The target is UPF0346 protein HMPREF9708_01394, from Aerococcaceae.

Target sequence: MGASFYEFILRYKDEEANDPMSRLANQISQDRTFPKQSQDFDQLSTYMEQNSDYSRMLTLFDDAWQTFQEIS

Starting nanobody, numbered sequentially along its chain: QVQLVESGGGLVQAGGSLRLSCAASGFIDPGSLMAWFRRAPGKEREFVAAIILITGATFYTDSVKGRFTISRDHAKNTVSLQMNSLRPEDTAVYYCATFGFASAGRYWGQGTRVTVSA

Backbone model:
């Protein structure tokens, strides 16, 4: 039983760092509607495409997802 | 404990190139990023470029895209920033940093100065 993408990405949470991964993690941590249990790339990608809070983060999400797959 | 040491800074004319290096001692989690930040006189520190160690994925701030390239040296525990087509506004102290995977991976170097003259 592996960690969810949500659990994975929160490990990058860092309010003092302005690098892209920390910014994505910070945004997700504040998003009460984020699909926390999703293990589906397409579901999460679509969610972010339709939510302006993730504007300009879609390529970053792709990279974060690849990292998640590599260390899962 | 990780130590980061930057090198390669200096004075260069606009249009020129410099290559910065960051040597890491100690263990860095493969899920971590290694990144370059910069601080110009009188300004706040800003993100420049990053690489995720395990995947090699790279990220850049908009003002340096196409001019700067971050890479990891295959044979060494180092990360480099190739800086081409330098402009006076690139003048700053450049810091190497590592981030990711909780607080254990958060370290900063002392910085290396880059001055770009018109």
């Amino acid at each position: 039983m592996g960690a969810s993408f949500y659990e994975f990405i929160l490990r990058y949470k860092d309010e003092e760092a302005n690098d892209p991964m920390s910014r994505l993690a910070n945004q997700i941590s504040q998003d009460r509607t984020f699909p926390k249990q999703s293990q589906d790339f397409d579901q999460l990608s679509t969610y972010m495409e339709q939510n302006s809070d993730y504007s300009r983060m879609l390529t970053l999400f792709d990279d974060a997802w690849q990292t998640f797959q590599e260390i899962s | 404990q990780v130590q980061l040491v930057e090198s390669g800074g200096g004075l260069v004319q606009a249009g020129g190139s410099l290559r910065l290096s960051c040597a890491a001692s100690g263990f860095i989690d493969p899920g971590s990023l290694m990144a370059w930040f910069r601080r110009a006189p009188g300004k706040e520190r800003e993100f420049v470029a990053a690489i995720i160690l395990i995947t090699g994925a790279t990220f850049y701030t908009d003002s340096v895209k196409g001019r700067f390239t971050i890479s990891r040296d295959h044979a060494k525990n180092t990360v480099s920033l190739q800086m081409n087509s330098l402009r006076p506004e690139d003048t700053a102290v450049y810091y190497c940093a590592t981030f990711g995977f909780a607080s254990a991976g958060r370290y900063w170097g002392q910085g290396t100065r880059v001055t770009v003259s018109a």

All structures and outcomes here are computed, and none has been confirmed by experiment.

## Mutant 1: Gly31Tyr

According to the structural model, Gly31Tyr in CDR1 decreases binding. Tyrosine keeps glycine's backbone hydrogen bond to target Tyr12 and adds packing against target Ile71, but binder Ile54 loses contact with target Glu70. The large ring may fit only at a neighbour's expense, and the starting sequence remains the working design.

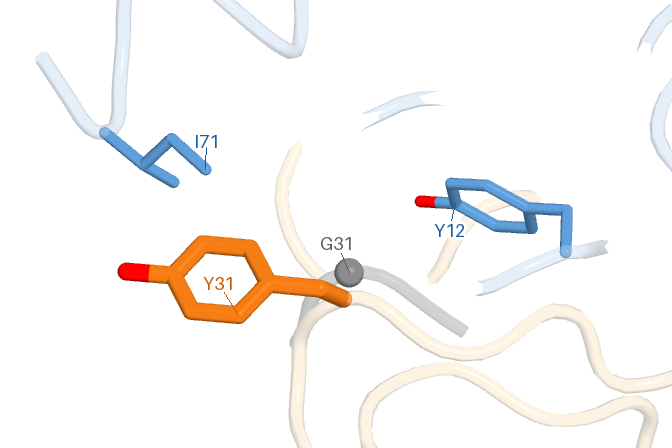
Gly31Tyr near target Tyr12 and Ile71, with the old side chain gray, the new one orange and target residues blue. Each close-up shows one of several predicted models, with close polar atoms joined by dashes; the text counts only contacts that most of the models share.

## Mutant 2: Phe59Lys + Arg106Tyr

The Phe59Lys + Arg106Tyr mutant is predicted to bind far worse than the working design. Originally, Phe59 in CDR2 rests on target Pro20, Leu60 and Asp63, while Arg106 in CDR3 forms salt bridges with target Asp14 and Glu16. The mutant cannot be placed reliably, so lost packing and lost charge pairing are only possible causes.

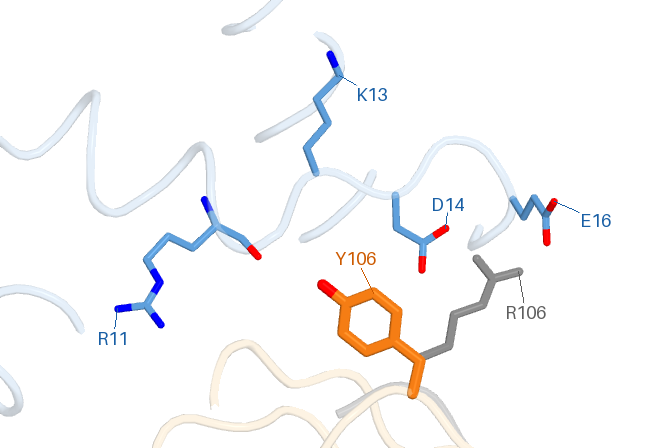
Arg106Tyr overlaid on the earlier pose, with target Arg11, Lys13, Asp14 and Glu16.

## Mutant 3: Gly31Arg + Thr55Leu

In predicted binding, Gly31Arg + Thr55Leu is inferior to the working design. Before replacement, the Gly31 backbone bonds to target Tyr12, and Thr55 in CDR2 lies against target Gln66 and Thr67. The new arrangement is uncertain, and neither replacement can be blamed alone.

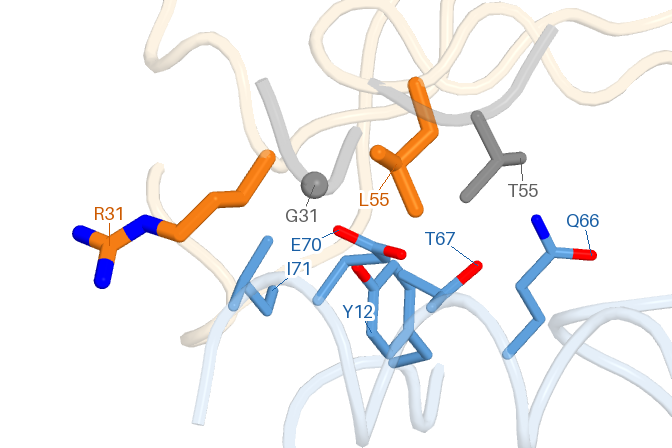
Gly31Arg + Thr55Leu with target Tyr12, Gln66, Thr67, Glu70 and Ile71.

## Mutant 4: Gly31Asn

The model indicates that Gly31Asn weakens binding. Without a dependable pose, we cannot tell whether the backbone bond to target Tyr12 survives. A polar amide may be a poor partner for the nearby target Ile71.

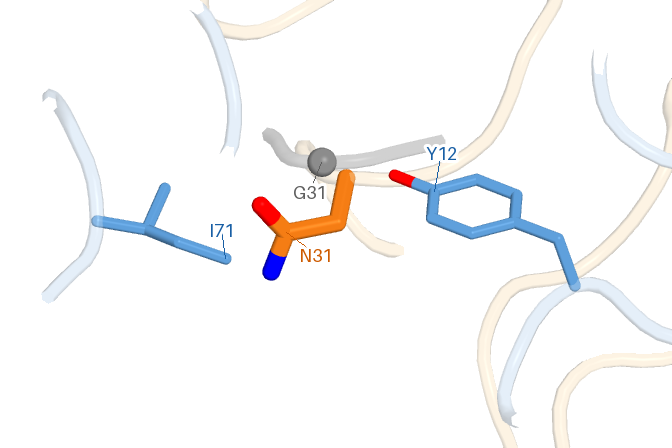
Gly31Asn beside target Tyr12 and Ile71.

## Mutant 5: Gly31Leu + Phe101Pro

The Gly31Leu + Phe101Pro mutant is predicted to be a far better binder and becomes the working design. Leu31 retains the backbone bond to target Tyr12 and adds hydrophobic contact with target Ile71. In CDR3, Pro101 keeps phenylalanine's contacts with target Arg11 and Tyr12 but gives up those with Phe8 and Ile71. Binder Phe47 also leaves target Asp19.

Leucine may take over covering target Ile71 while proline stiffens the loop, but their contributions cannot be separated here.

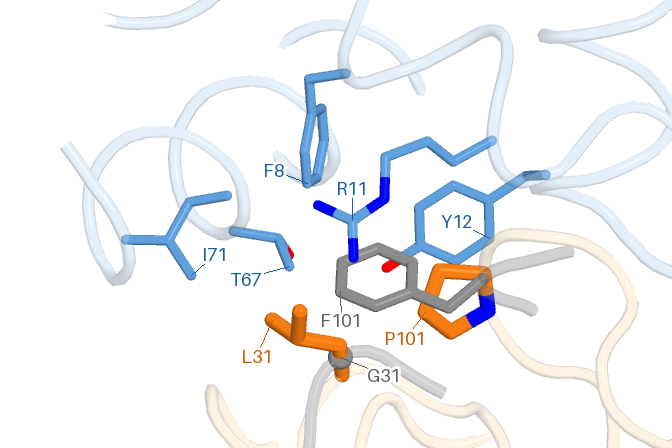
Gly31Leu + Phe101Pro with target Phe8, Arg11, Tyr12, Thr67 and Ile71.

## Mutant 6: Ala102Leu + Ser103Tyr

Ala102Leu + Ser103Tyr in CDR3 is expected to make the binder far inferior to the working design. Leu102 preserves alanine's backbone-to-backbone hydrogen bond with target Arg11 and also packs against that residue. Position 103 has no stable target contact before or after. The contacts do not explain the loss.

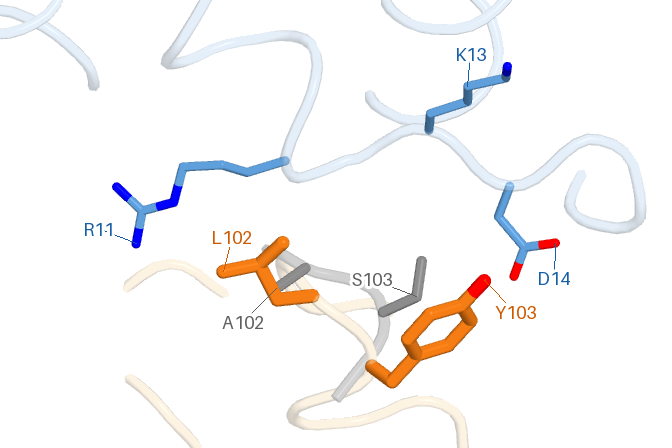
Ala102Leu + Ser103Tyr near target Arg11, Lys13 and Asp14.

## Mutant 7: Ser103Arg

In the model, Ser103Arg decreases binding. Neither side chain holds a lasting contact with the target, yet binder Ile52 loses its packing on target Met21. This suggests an indirect effect on how the binder sits.

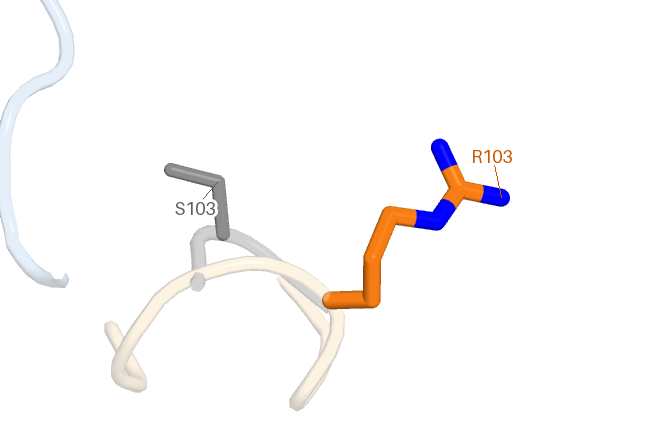
Ser103Arg with the old binder overlaid on the new pose and no target residue close enough to draw.

## Mutant 8: Pro101Gln

The Pro101Gln mutant is predicted to bind far worse than the working design. Proline packs against target Arg11 and Tyr12, whereas glutamine only grazes Arg11, and binder Ala102 loses its backbone bond to that arginine. New contacts, including a salt bridge from binder Asp29 to target Arg11, apparently do not compensate. Proline may hold the loop in a favorable shape.

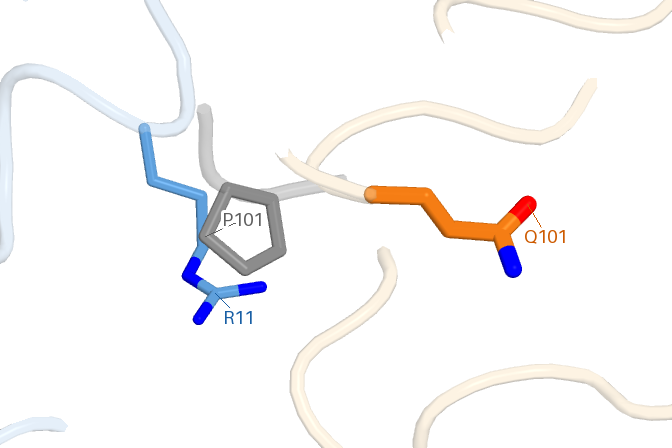
Pro101Gln near target Arg11, with the old binder overlaid on the new pose.

## Mutant 9: Pro101Leu

In computed binding, Pro101Leu falls far below the working design, although leucine still contacts target Arg11 and Tyr12. Target Asp19 trades binder Phe37 for Phe47, and binder Ile54 leaves target Glu70. Since both a polar and a hydrophobic substitute fare badly, proline's backbone constraint probably matters.

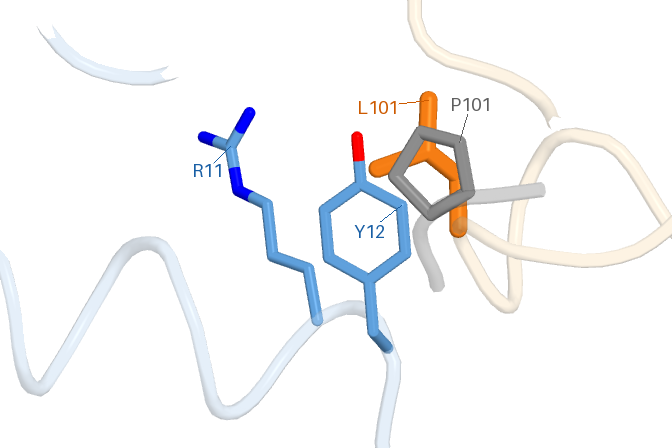
Pro101Leu against target Arg11 and Tyr12.

## Mutant 10: Phe59His

According to the model, Phe59His increases binding, and it joins the working design. Histidine keeps the ring contacts with target Pro20, Leu60 and Asp63, reaches target Thr59, and forms a hydrogen bond to Asp63. Binder Ala50 also meets target Pro20. A ring that can donate a hydrogen bond seems well suited to this partly hydrophobic, partly acidic surface.

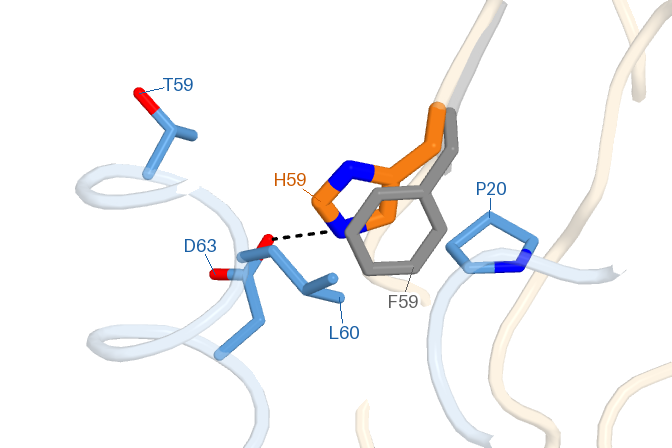
Phe59His with target Pro20, Thr59, Leu60 and Asp63.

## Mutant 11: Ile54His

The CDR2 mutant Ile54His is predicted to be a much worse binder than the working design. Histidine keeps isoleucine's contact with target Glu70 and adds a hydrogen bond to it. However, binder Ala50 and His59 leave target Pro20, and His59 stops packing on target Asp63. The new bond may come at the cost of the loop's overall fit.

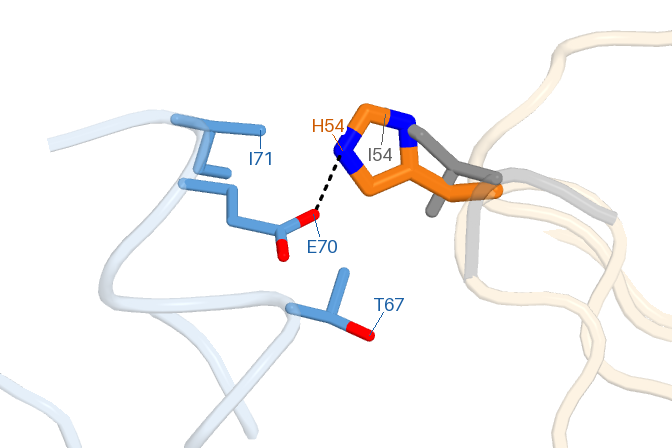
Ile54His beside target Thr67, Glu70 and Ile71.

## Mutant 12: Ala102Ser

Ala102Ser leaves expected binding on par with the working design, which keeps alanine. Both residues bond to target Arg11 through the backbone, so the small added hydroxyl appears to matter little.

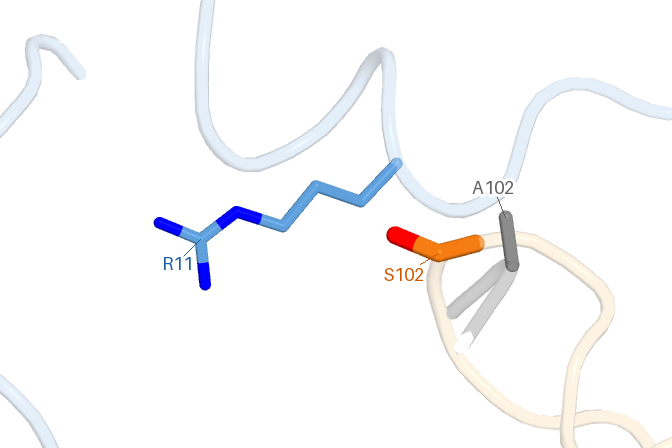
Ala102Ser next to target Arg11.

## Mutant 13: Phe99Asn

Phe99Asn in CDR3 sharply decreases modelled binding. Phenylalanine lies against Ala17 and Asp19 in a target loop. Asparagine hydrogen bonds to target Asp19 and Ser22 but no longer reaches Ala17, and binder Arg106 stops packing on target Asp14. Polar bonds seem a poor exchange for the ring's fit.

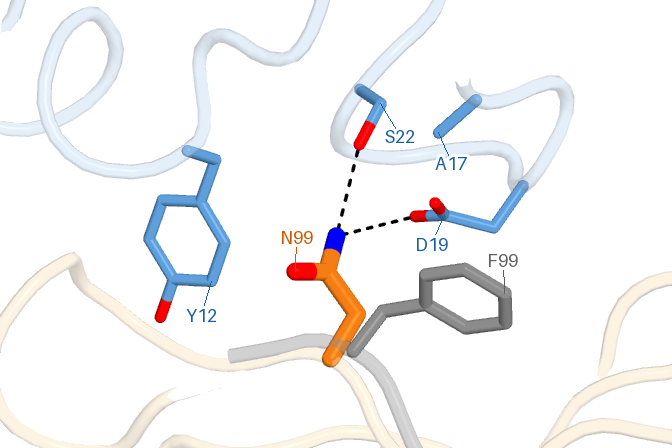
Phe99Asn with target Tyr12, Ala17, Asp19 and Ser22.

## Mutant 14: Ala57Val

The CDR2 mutant Ala57Val is predicted to bind far worse than the working design. Both residues touch target Asp63, but binder Ile52 loses target Met21 while binder Leu33 gains target Asp19. Branched valine may be too bulky this close to the target helix.

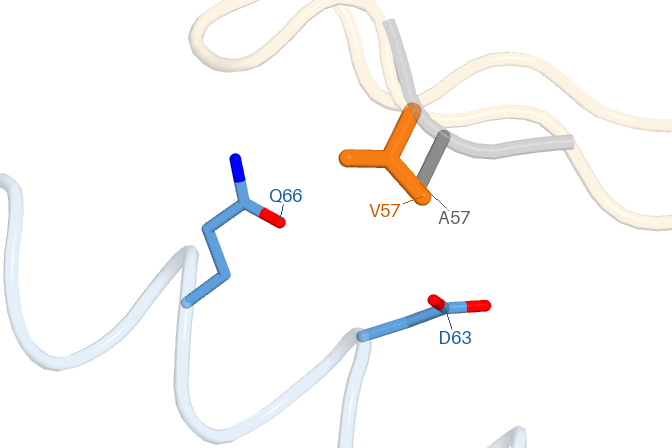
Ala57Val near target Asp63 and Gln66.

## Mutant 15: His59Gln + Phe99Lys

In predicted binding, His59Gln + Phe99Lys is inferior to the working design. Gln59 keeps the hydrogen bond to target Asp63 but no longer packs on it or on target Thr59. Lys99 exchanges contact with target Ala17 for a salt bridge to target Asp14, where binder Arg106 loses its packing. Removing either ring could account for the decline.

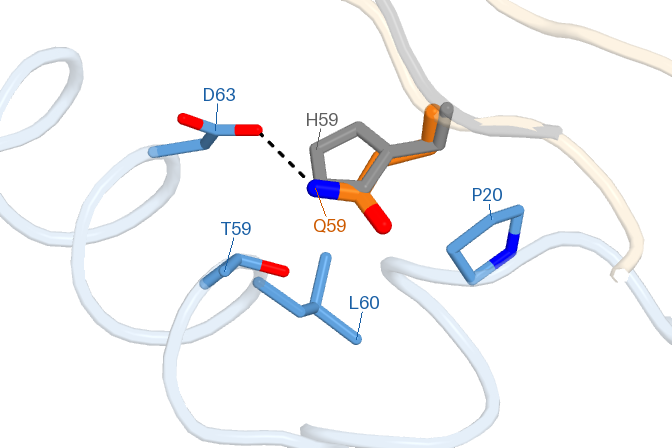
His59Gln with target Pro20, Thr59, Leu60 and Asp63.

## Mutant 16: His59Phe + Ala102Leu

The model indicates that His59Phe + Ala102Leu greatly weakens binding. Phe59 forfeits the hydrogen bond to target Asp63 and the contact with target Thr59, undoing an earlier gain. Leu102 keeps the backbone bond to target Arg11. It has now appeared in two large losses, which casts suspicion on its bulk, though neither mutant isolates it.

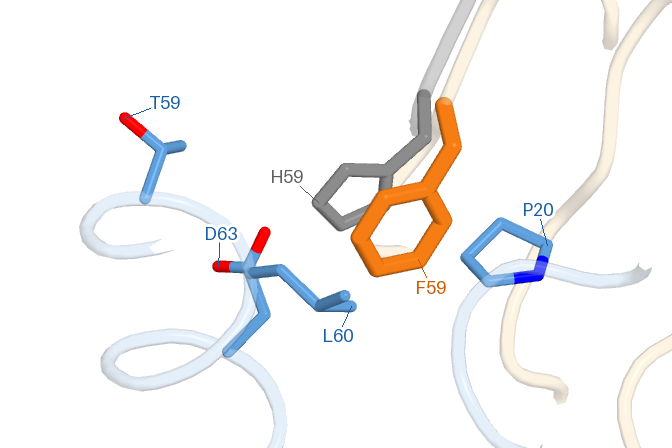
His59Phe with target Pro20, Thr59, Leu60 and Asp63.

## Mutant 17: Ser103Pro

The Ser103Pro mutant is predicted to be a better binder and becomes the working design. Serine has no stable target contact, and proline only brushes target Arg11. Elsewhere, binder Ala102 gains a further backbone hydrogen bond to that arginine and binder Leu33 meets target Tyr12, although binder Ala50 and His59 leave target Pro20. Proline probably helps by shaping CDR3.

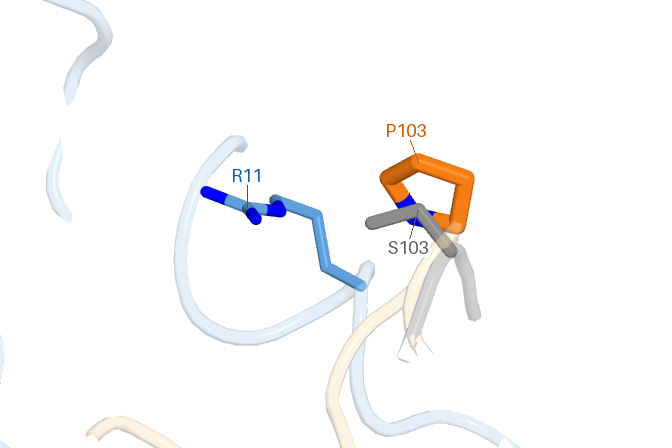
Ser103Pro near target Arg11.

## Mutant 18: Leu31Glu

Leu31Glu is expected to make the binder far inferior to the working design. Glutamate retains the backbone bond to target Tyr12 and the contact with target Ile71, and adds a salt bridge to target Arg11. The contacts alone do not explain the loss, but shielding a charge from water beside isoleucine may be costly.

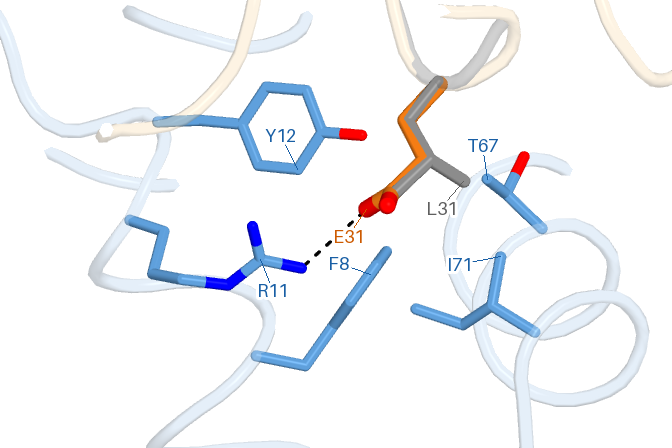
Leu31Glu with target Phe8, Arg11, Tyr12, Thr67 and Ile71.

## Mutant 19: Phe99Tyr

According to the model, Phe99Tyr strongly decreases binding. The ring leaves target Ala17 and Asp19 to lie against target Tyr12 and Asp14, and tyrosine hydrogen bonds to the target backbone at Tyr12 and Lys13. The hydroxyl's need for a partner may draw the ring from a better position.

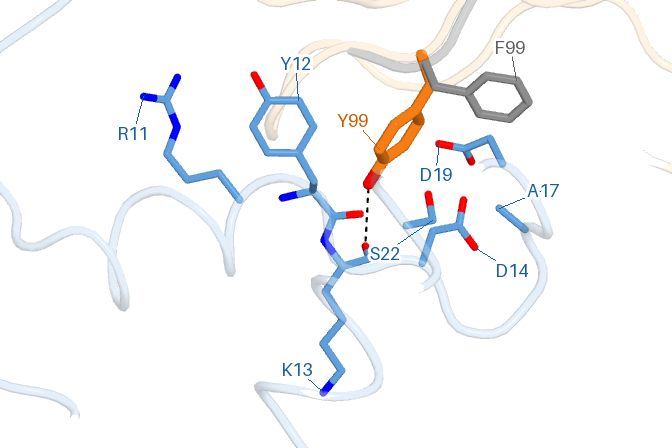
Phe99Tyr among target residues including Tyr12, Lys13, Asp14, Ala17 and Asp19.

## What the target wants from a binder

The best design overall carries Gly31Leu + Phe59His + Phe101Pro + Ser103Pro and is predicted to bind far better than the start.

Final sequence: QVQLVESGGGLVQAGGSLRLSCAASGFIDPLSLMAWFRRAPGKEREFVAAIILITGATHYTDSVKGRFTISRDHAKNTVSLQMNSLRPEDTAVYYCATFGPAPAGRYWGQGTRVTVSA

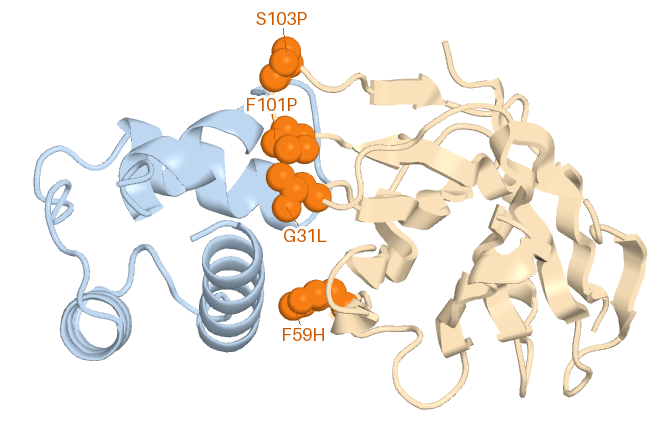
The final complex, with the target pale blue, the binder pale orange and side chains that differ from the start as orange spheres.

Around target Arg11, Tyr12 and Ile71, the predictions favor a binder with hydrophobic leucine at 31, prolines at 101 and 103, and a small residue at 102 whose backbone bonds to the arginine. Along the target loop, they favor Phe99 against Ala17 and Asp19. The best design also retains Arg106 paired with target Asp14, and framework Phe37 against target Asn18 and Asp19.

On the target helix bearing Asp63 and Glu70, the preferred binder residues are histidine at 59 for both packing and hydrogen bonding, small alanine at 57, and aliphatic isoleucine at 54.

The predictions argue against polar or charged residues at binder position 31, added bulk at 57 and possibly 102, and replacing Phe99 or Pro101. They also discourage trading a good fit for an extra hydrogen bond or salt bridge.